# Editing a nanobody against adenosylcobinamide kinase

Our target is adenosylcobinamide kinase from Eubacteriales: MIMIIGGAYQGKLAFAKKIYPDVTWADGAVCTEEELYSCEGIYHFHQYIERKIKEGEPIDDLAEELIRKNPELILITDEIGYGIVPVDRMEREYREQTGRVCTRLAAYSEKVYRVMCGIGQVIKEV

Our starting nanobody, numbered sequentially like the target, is: QVQLQESGGGLVQAGGSLRVSCAASGRILSTNAAAWFRQAPGKEREFLAAMRRSGRTYYGDSVRGRFTISRDYAKNSVDLQLDGLRPEDTAVYYCAARLYGDDIDAEESWRYWGQGTQVTVSS

Predicted structure:
Amino acid sequence: MIMIIGGAYQGKLAFAKKIYPDVTWADGAVCTEEELYSCEGIYHFHQYIERKIKEGEPIDDLAEELIRKNPELILITDEIGYGIVPVDRMEREYREQTGRVCTRLAAYSEKVYRVMCGIGQVIKEV
Amino acid sequence: QVQLQESGGGLVQAGGSLRVSCAASGRILSTNAAAWFRQAPGKEREFLAAMRRSGRTYYGDSVRGRFTISRDYAKNSVDLQLDGLRPEDTAVYYCAARLYGDDIDAEESWRYWGQGTQVTVSS
């Protein structure tokens, strides 16, 4: 698995397309569970998690199922949880759950990039 | 439908070298892990080498640094360099692609398979 992380609007997808030009990308904002487990790459993965939480769907096993079913996924996500802690309970749950899933996936991933202002930095490589 | 095609097999003398290549229709090799296995007559299929999408490589114990897996991005192929060949290396060499599961050296962890290429090592 390969992860590409960074703040919103840092040019993560453009960076990913430059280094992985032959990848077909699924949109986490709208993709199905079946598409998640079969796609070559995904962007907006944090929005996939947000949708699942808002729908009341369990995500406790999401990281482990993704590792098992799509171990070669290239995954693009916003780093969330910076700035003001939300007062809304659902938004706090979203931040906590996204952090858990992404921490487990980053631990599994063989390479992690962080993108800032369109510049990618390798922050993990095994 | 995904199709893998091996090439570069043939007859070689003991101590010689050979390069086998795996090509695919579409993007399967550029977007997935790939592996090489072999099967000698009357034996089970044996893991030789794999490459993850990150470029990380894995080798079976039987190859002992004689075999090298590489990815050729220009050709969109995954190659296995066979050095120091012995008569015991005589087998059909199979390419596999798309890892599904945790056991990279297990035959059942691989989704797509080629038809194989014969490598024959004469004494």

Every complex here is a computed model, and every outcome is predicted rather than measured.

## T31N and S54H

We begin with T31 in CDR1, which rests against target E40, and S54 in CDR2, which hydrogen-bonds to target E110. With T31N and S54H, the design ranks worse, so the starting nanobody remains our reference, the best so far. No reliable complex emerges, leaving the cause open.

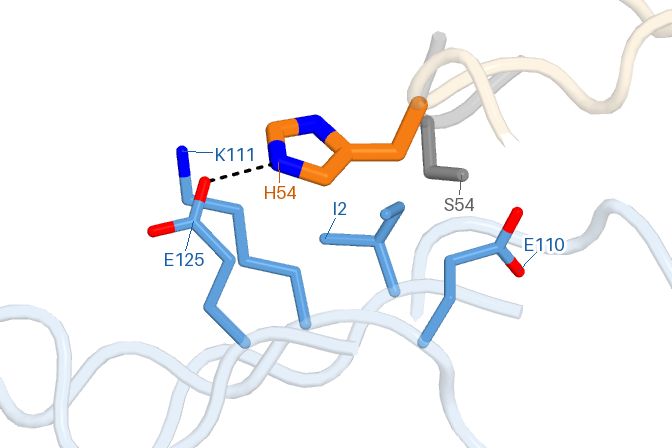
S54H near target I2, E110 and K111, with the old side chain gray, the new one orange and target residues blue. Dashes in these pictures mark polar contacts in a single prediction; the text goes by what most predictions agree on, which may be fewer bonds.

## R27H and G101D

R27, in CDR1, forms a salt bridge with target E40 and hydrogen-bonds to T24 and the D22 backbone. G101, in CDR3, grazes target R68 and P71. Together, R27H and G101D are predicted to diminish binding. The pose is uncertain, but a more negative binder may suit this acidic site poorly.

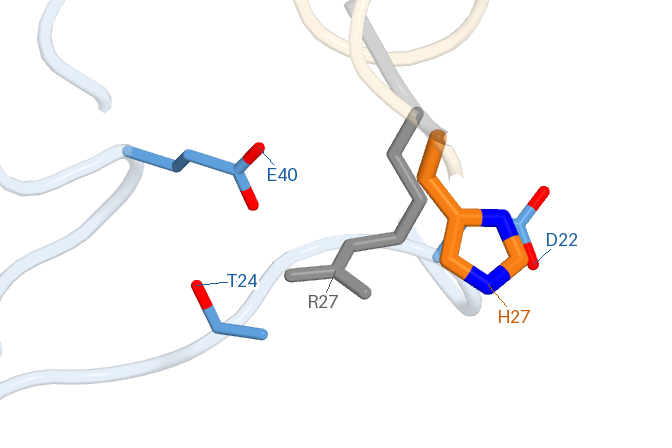
R27H beside target D22, T24 and E40.

## R53L and L99V

In CDR2, R53 hydrogen-bonds to the target backbone at E40 and E72 and touches I74. In CDR3, L99 leans on target P71. Make R53L and L99V, and the design ranks worse. Without a dependable pose, we cannot tell why.

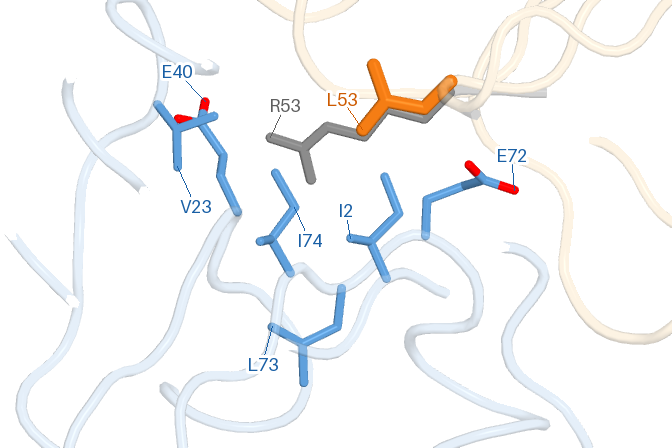
R53L among target E40, E72 and I74.

## T31A and A33L

Now take two CDR1 edits: T31A shrinks the side chain against target E40, and A33L enlarges the one against target E72. This design ranks far worse and has no convincing pose. Perhaps position 33 has little room.

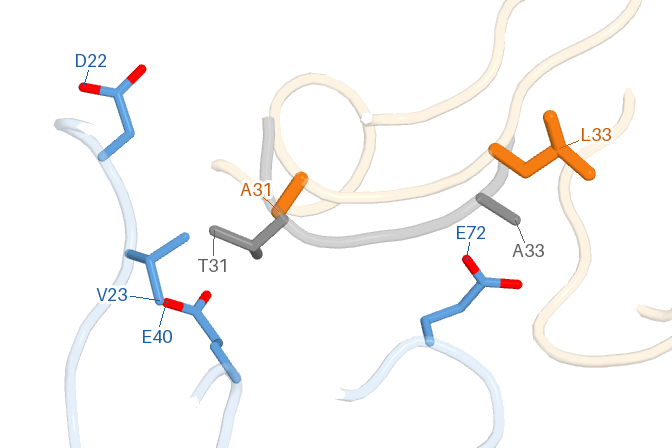
T31A and A33L near target E40 and E72.

## A33P and R53L

Here A33P replaces the alanine against target E72, while R53L again replaces the arginine bonded to the target backbone. The pair is predicted to diminish binding. Placement is unreliable, though proline could be distorting CDR1.

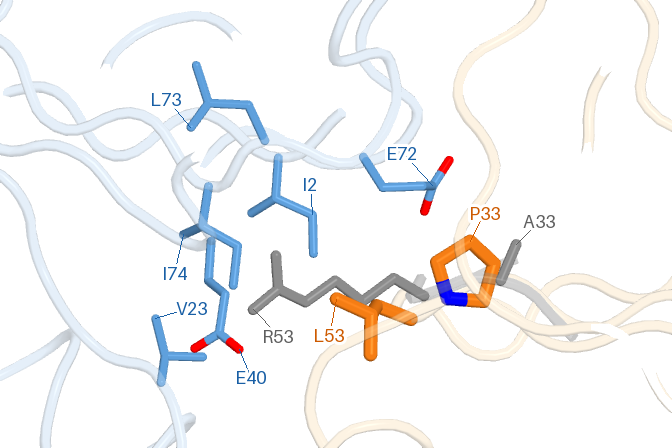
A33P and R53L with target E40, E72 and I74.

## R53L and E108S

What about R53L, at that same spot by target E40, E72 and I74, with E108S? Binder E108, in CDR3, has no lasting target contact.

The design ranks better and becomes the reference. L53 keeps its own backbone hydrogen bond to target E72 and lies against I74, a natural partner for leucine. S108 still makes no lasting contact. Removing its negative charge may help near an acidic surface, but neither edit is tested alone.

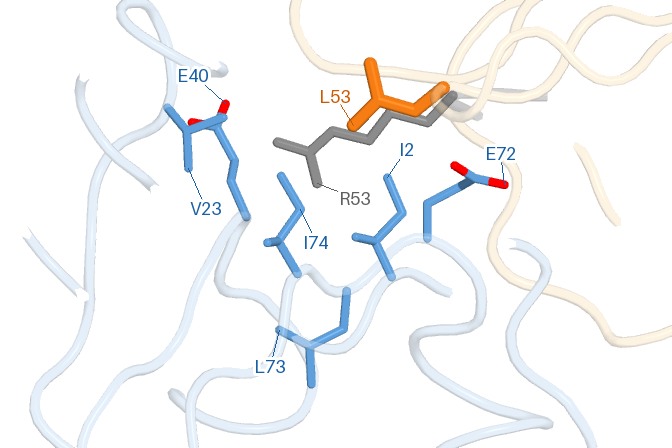
R53L facing target I2, E72 and I74.

## L53Y and S54A

L53 now sits on target I74, and S54 touches target I2 and E110. With L53Y and S54A, the design ranks worse. Tyrosine adds contacts with target I2 and Y20, and alanine keeps serine's neighbors. However, binder S30 loses its hydrogen bond to target D22, and binder R56 leaves target V126. Those losses may outweigh the extra packing.

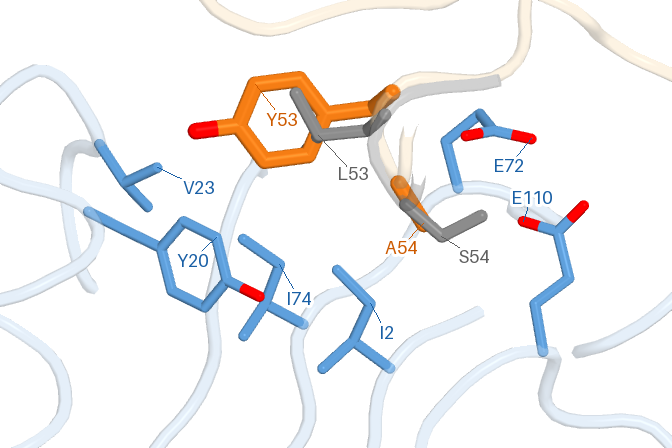
L53Y and S54A near target I2, Y20, I74 and E110.

## T31S and Y100T

T31 hydrogen-bonds to target E40 and nestles against D22 and V23, while Y100, in CDR3, only brushes target R68, K69 and P71. T31S with Y100T is predicted to boost binding, and we carry both forward.

S31 keeps the hydrogen bond, and T100 stays peripheral. Binder N32 gains a hydrogen bond to target E40, and binder L53 and L99 reach target Y20 and E72, respectively. Smaller side chains may let the loops settle closer.

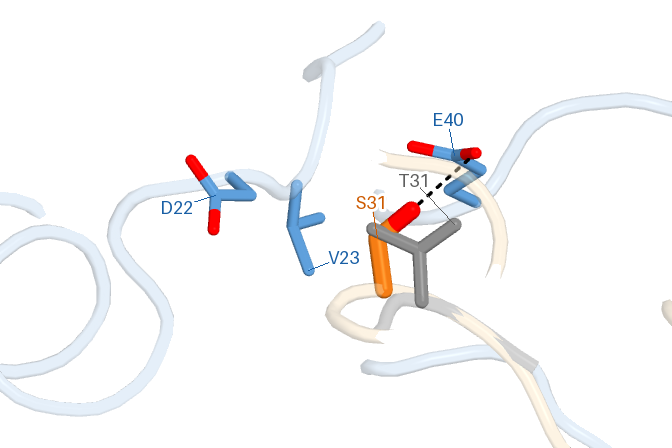
T31S against target D22, V23 and E40.

## S30L and R52K

S30, in CDR1, hydrogen-bonds to target D22. R52, in CDR2, forms salt bridges with target E72 and E110 and hydrogen-bonds to Y108 and the P71 backbone. The design carrying S30L and R52K ranks worse.

Lysine keeps both salt bridges, but those hydrogen bonds disappear at both positions, and binder L53 loses its backbone bond and its contact with target I74. Charge alone probably cannot replace arginine's branched set of donors.

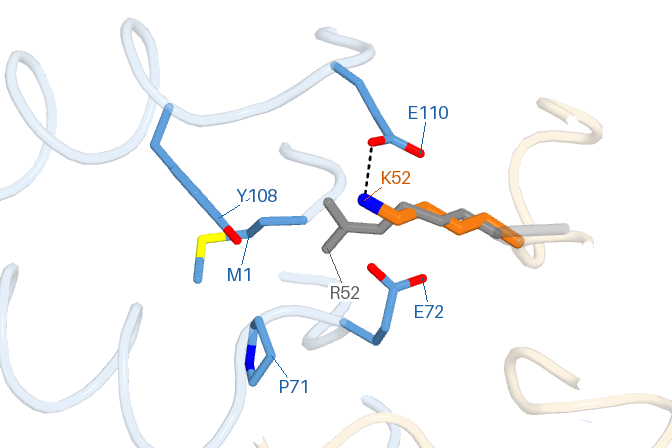
R52K among target P71, E72, Y108 and E110.

## R27N and S54L

In our reference, R27 pairs with target D22, and S54 hydrogen-bonds to target E110. R27N plus S54L is predicted to diminish binding sharply. There is no trustworthy pose, but asparagine lacks the charge and leucine the hydroxyl that those contacts use.

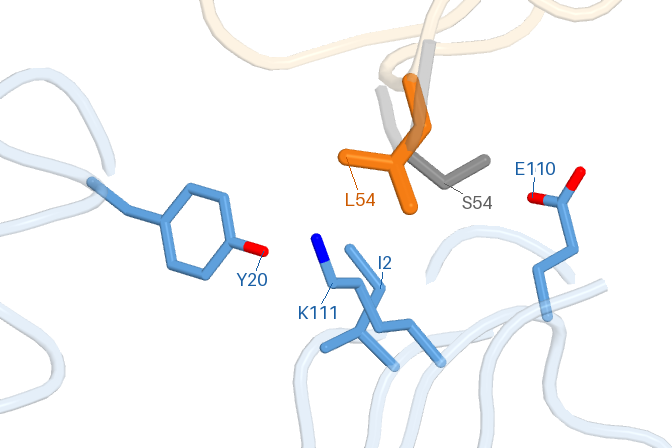
S54L near target I2, Y20 and E110.

## N32R and D102E

Next come N32, a CDR1 residue hydrogen-bonded to target E40, and D102, a CDR3 residue against target R68. With N32R and D102E, the design ranks far better and takes over as the reference.

R32 forms a salt bridge with target E40 and bonds to the D22 backbone, while E102 touches target I67. Binder S30 lets go of target D22, and binder S31 shifts to target Y20 and the P21 backbone. The new charge pair is a plausible explanation, although we cannot separate the two edits.

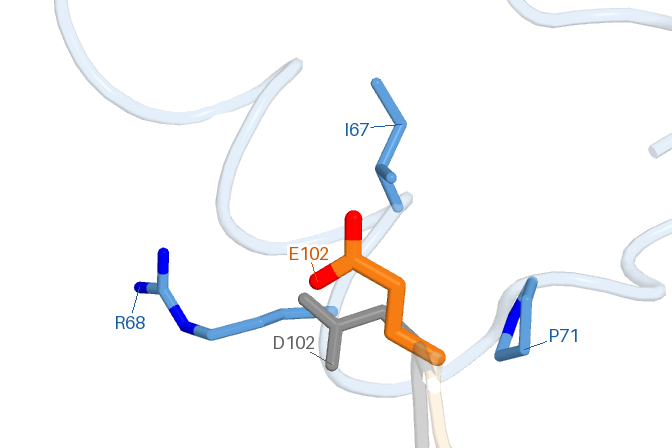
D102E beside target I67, R68 and P71.

## S31R and T100K

S31 lies against target Y20 and bonds to the P21 backbone, while T100 skims target R68, K69 and P71. Add two positive charges through S31R and T100K, and the design ranks far worse, with no settled pose. Arginine may crowd position 31, and lysine may be repelled by the target's basic pair.

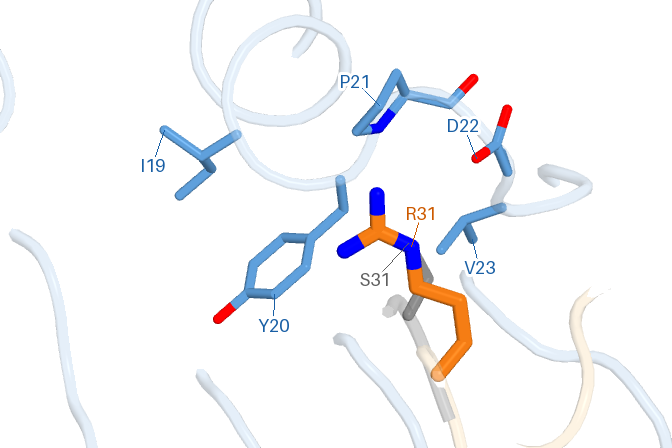
S31R near target Y20, P21 and D22.

## R32Y and L53R

R32 holds target E40 and D22, and L53 nestles among target I2, Y20, E72 and I74. R32Y with L53R is predicted to diminish binding greatly. The geometry is unresolved, but we may be losing a salt bridge while pushing charge into a hydrophobic patch.

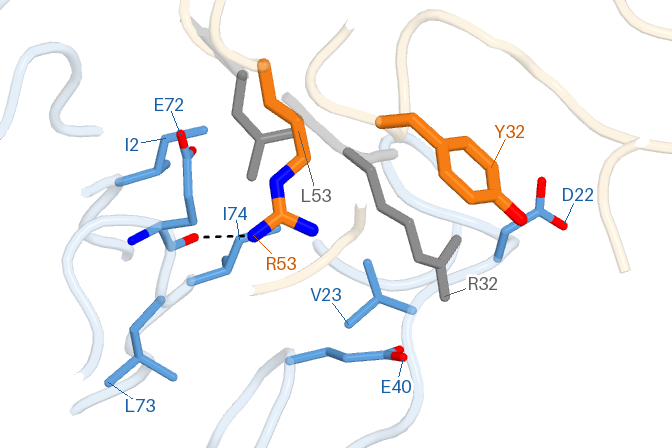
R32Y and L53R with target I2, D22, E40 and I74.

## R32E and R52K

R32E reverses the charge facing target E40, and R52K changes the group bridging target E72 and E110. This combination ranks far worse. No credible complex results; repulsion between binder E32 and target E40 is a reasonable suspect.

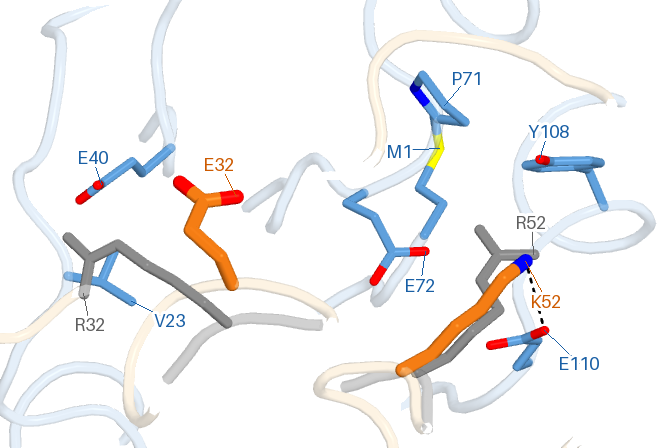
R32E and R52K near target E40, E72 and E110.

## R56N and G101A

R56, in CDR2, forms a salt bridge with target E110, and G101 lightly touches target R68 and P71. R56N and G101A are predicted to diminish binding substantially.

N56 has no stable target contact, while A101 remains marginal. Binder S31 and R32 also lose their bonds to the target backbone, suggesting that the salt bridge helps steady the wider interface.

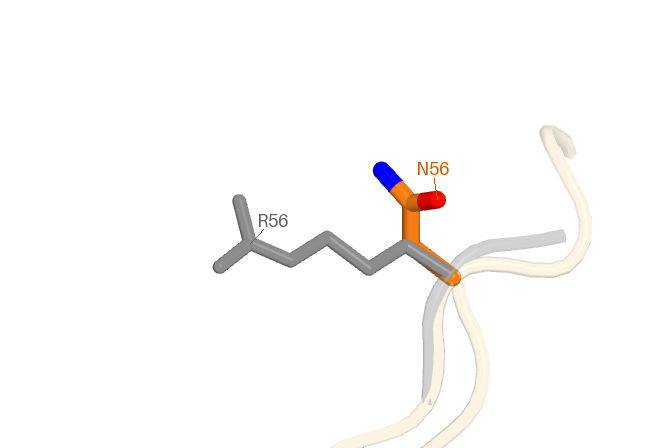
R56N, with the old binder laid onto the new pose and no target residue close enough to draw.

## S31W and A33R

Back in CDR1, S31 meets target Y20 and P21, and A33 meets target E72. With S31W and A33R, the design ranks far worse. It cannot be placed reliably, but the result fits the idea that these positions have little space.

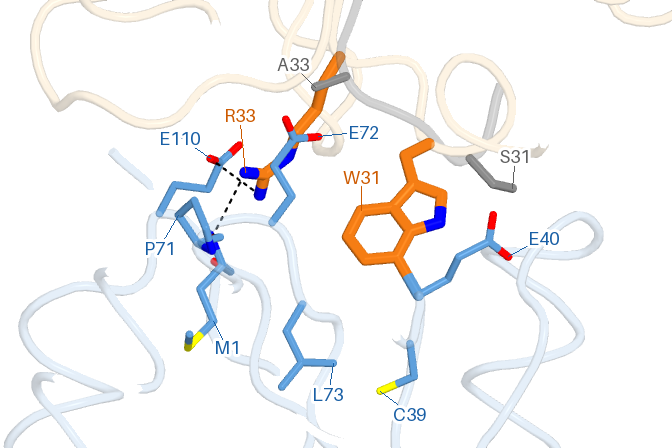
S31W and A33R near target E40, P71 and E72.

## R52F and R56L

Both R52 and R56 pair with target E110, and R52 also bonds to target P71, E72 and Y108. Making them hydrophobic, through R52F and R56L, is predicted to diminish binding steeply.

F52 merely rests on target E110, and L56 on target V126. The binder shifts, and CDR1 trades its bonds from S31 and R32 to the target backbone for contacts through R27 and S30. Packing apparently cannot replace these salt bridges.

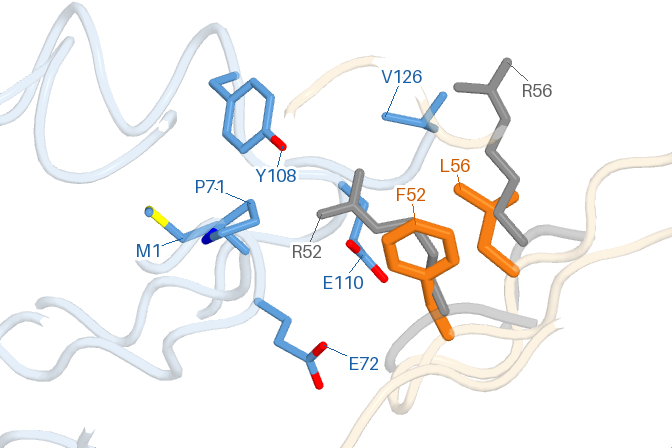
R52F and R56L with target E72, E110 and V126.

## R27I and A34S

R27 now touches target P21 and bonds to D22 through its own backbone. A34, also in CDR1, has no consistent target contact. With R27I and A34S, the design ranks better and becomes the reference.

I27 only grazes target D22, and S34 gains no partner. Elsewhere, binder R98 gains a salt bridge with target E40 and exchanges hydrogen bonds to target C39 and N70 for one to the S38 backbone. The edited residues' contacts do not explain the gain, which may be indirect.

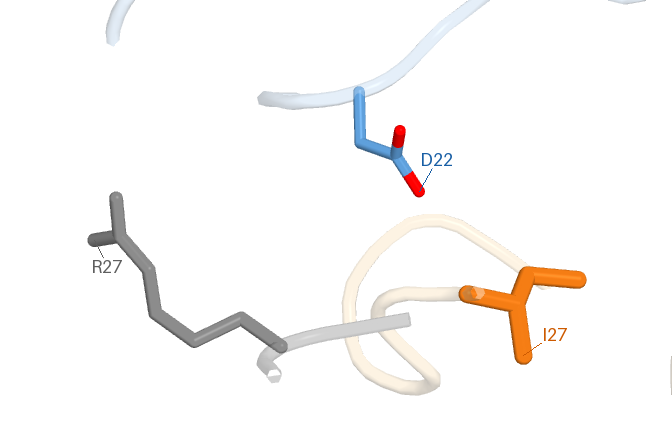
R27I near target D22, with the old binder laid onto the new pose.

## What this target wants from a binder

The best design overall carries R27I, T31S, N32R, A34S, R53L, Y100T, D102E and E108S. It ranks far better than the start, and its interface is modeled with confidence.

Here is its sequence: QVQLQESGGGLVQAGGSLRVSCAASGIILSSRASAWFRQAPGKEREFLAAMRLSGRTYYGDSVRGRFTISRDYAKNSVDLQLDGLRPEDTAVYYCAARLTGEDIDAESSWRYWGQGTQVTVSS

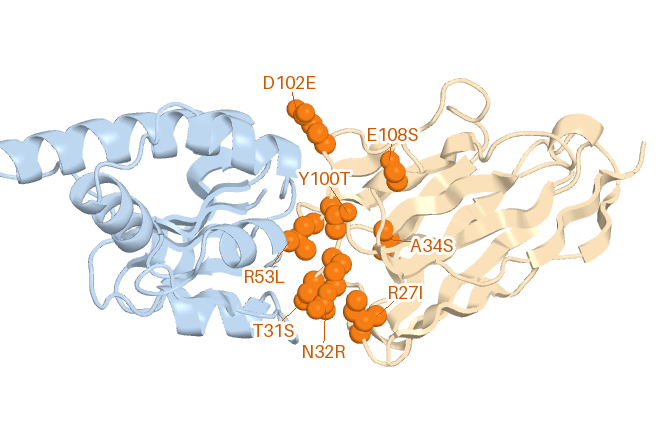
The final complex, with the target pale blue, the binder pale orange and side chains that differ from the start as orange spheres.

So what do the predictions favor? First, arginines facing the target's acids: binder R32 and R98 at target E40, with R32 also reaching target D22; binder R52 at target E72 and E110; and binder R56 at target E110. The hydroxyls of binder S54 and Y58 add hydrogen bonds to that same E110.

Second, they favor moderate hydrophobic side chains, with binder L53 against target I2, Y20 and I74, and binder I28 and L99 against target P21 and P71, respectively. Third, they favor small residues at binder positions 31 and 33.

Because the edits come in pairs, these preferences remain inferences. With that caution, the predictions argue against bulk at binder positions 31, 33 and 54, and against replacing the arginines at 32, 52 and 56, even with lysine at 52.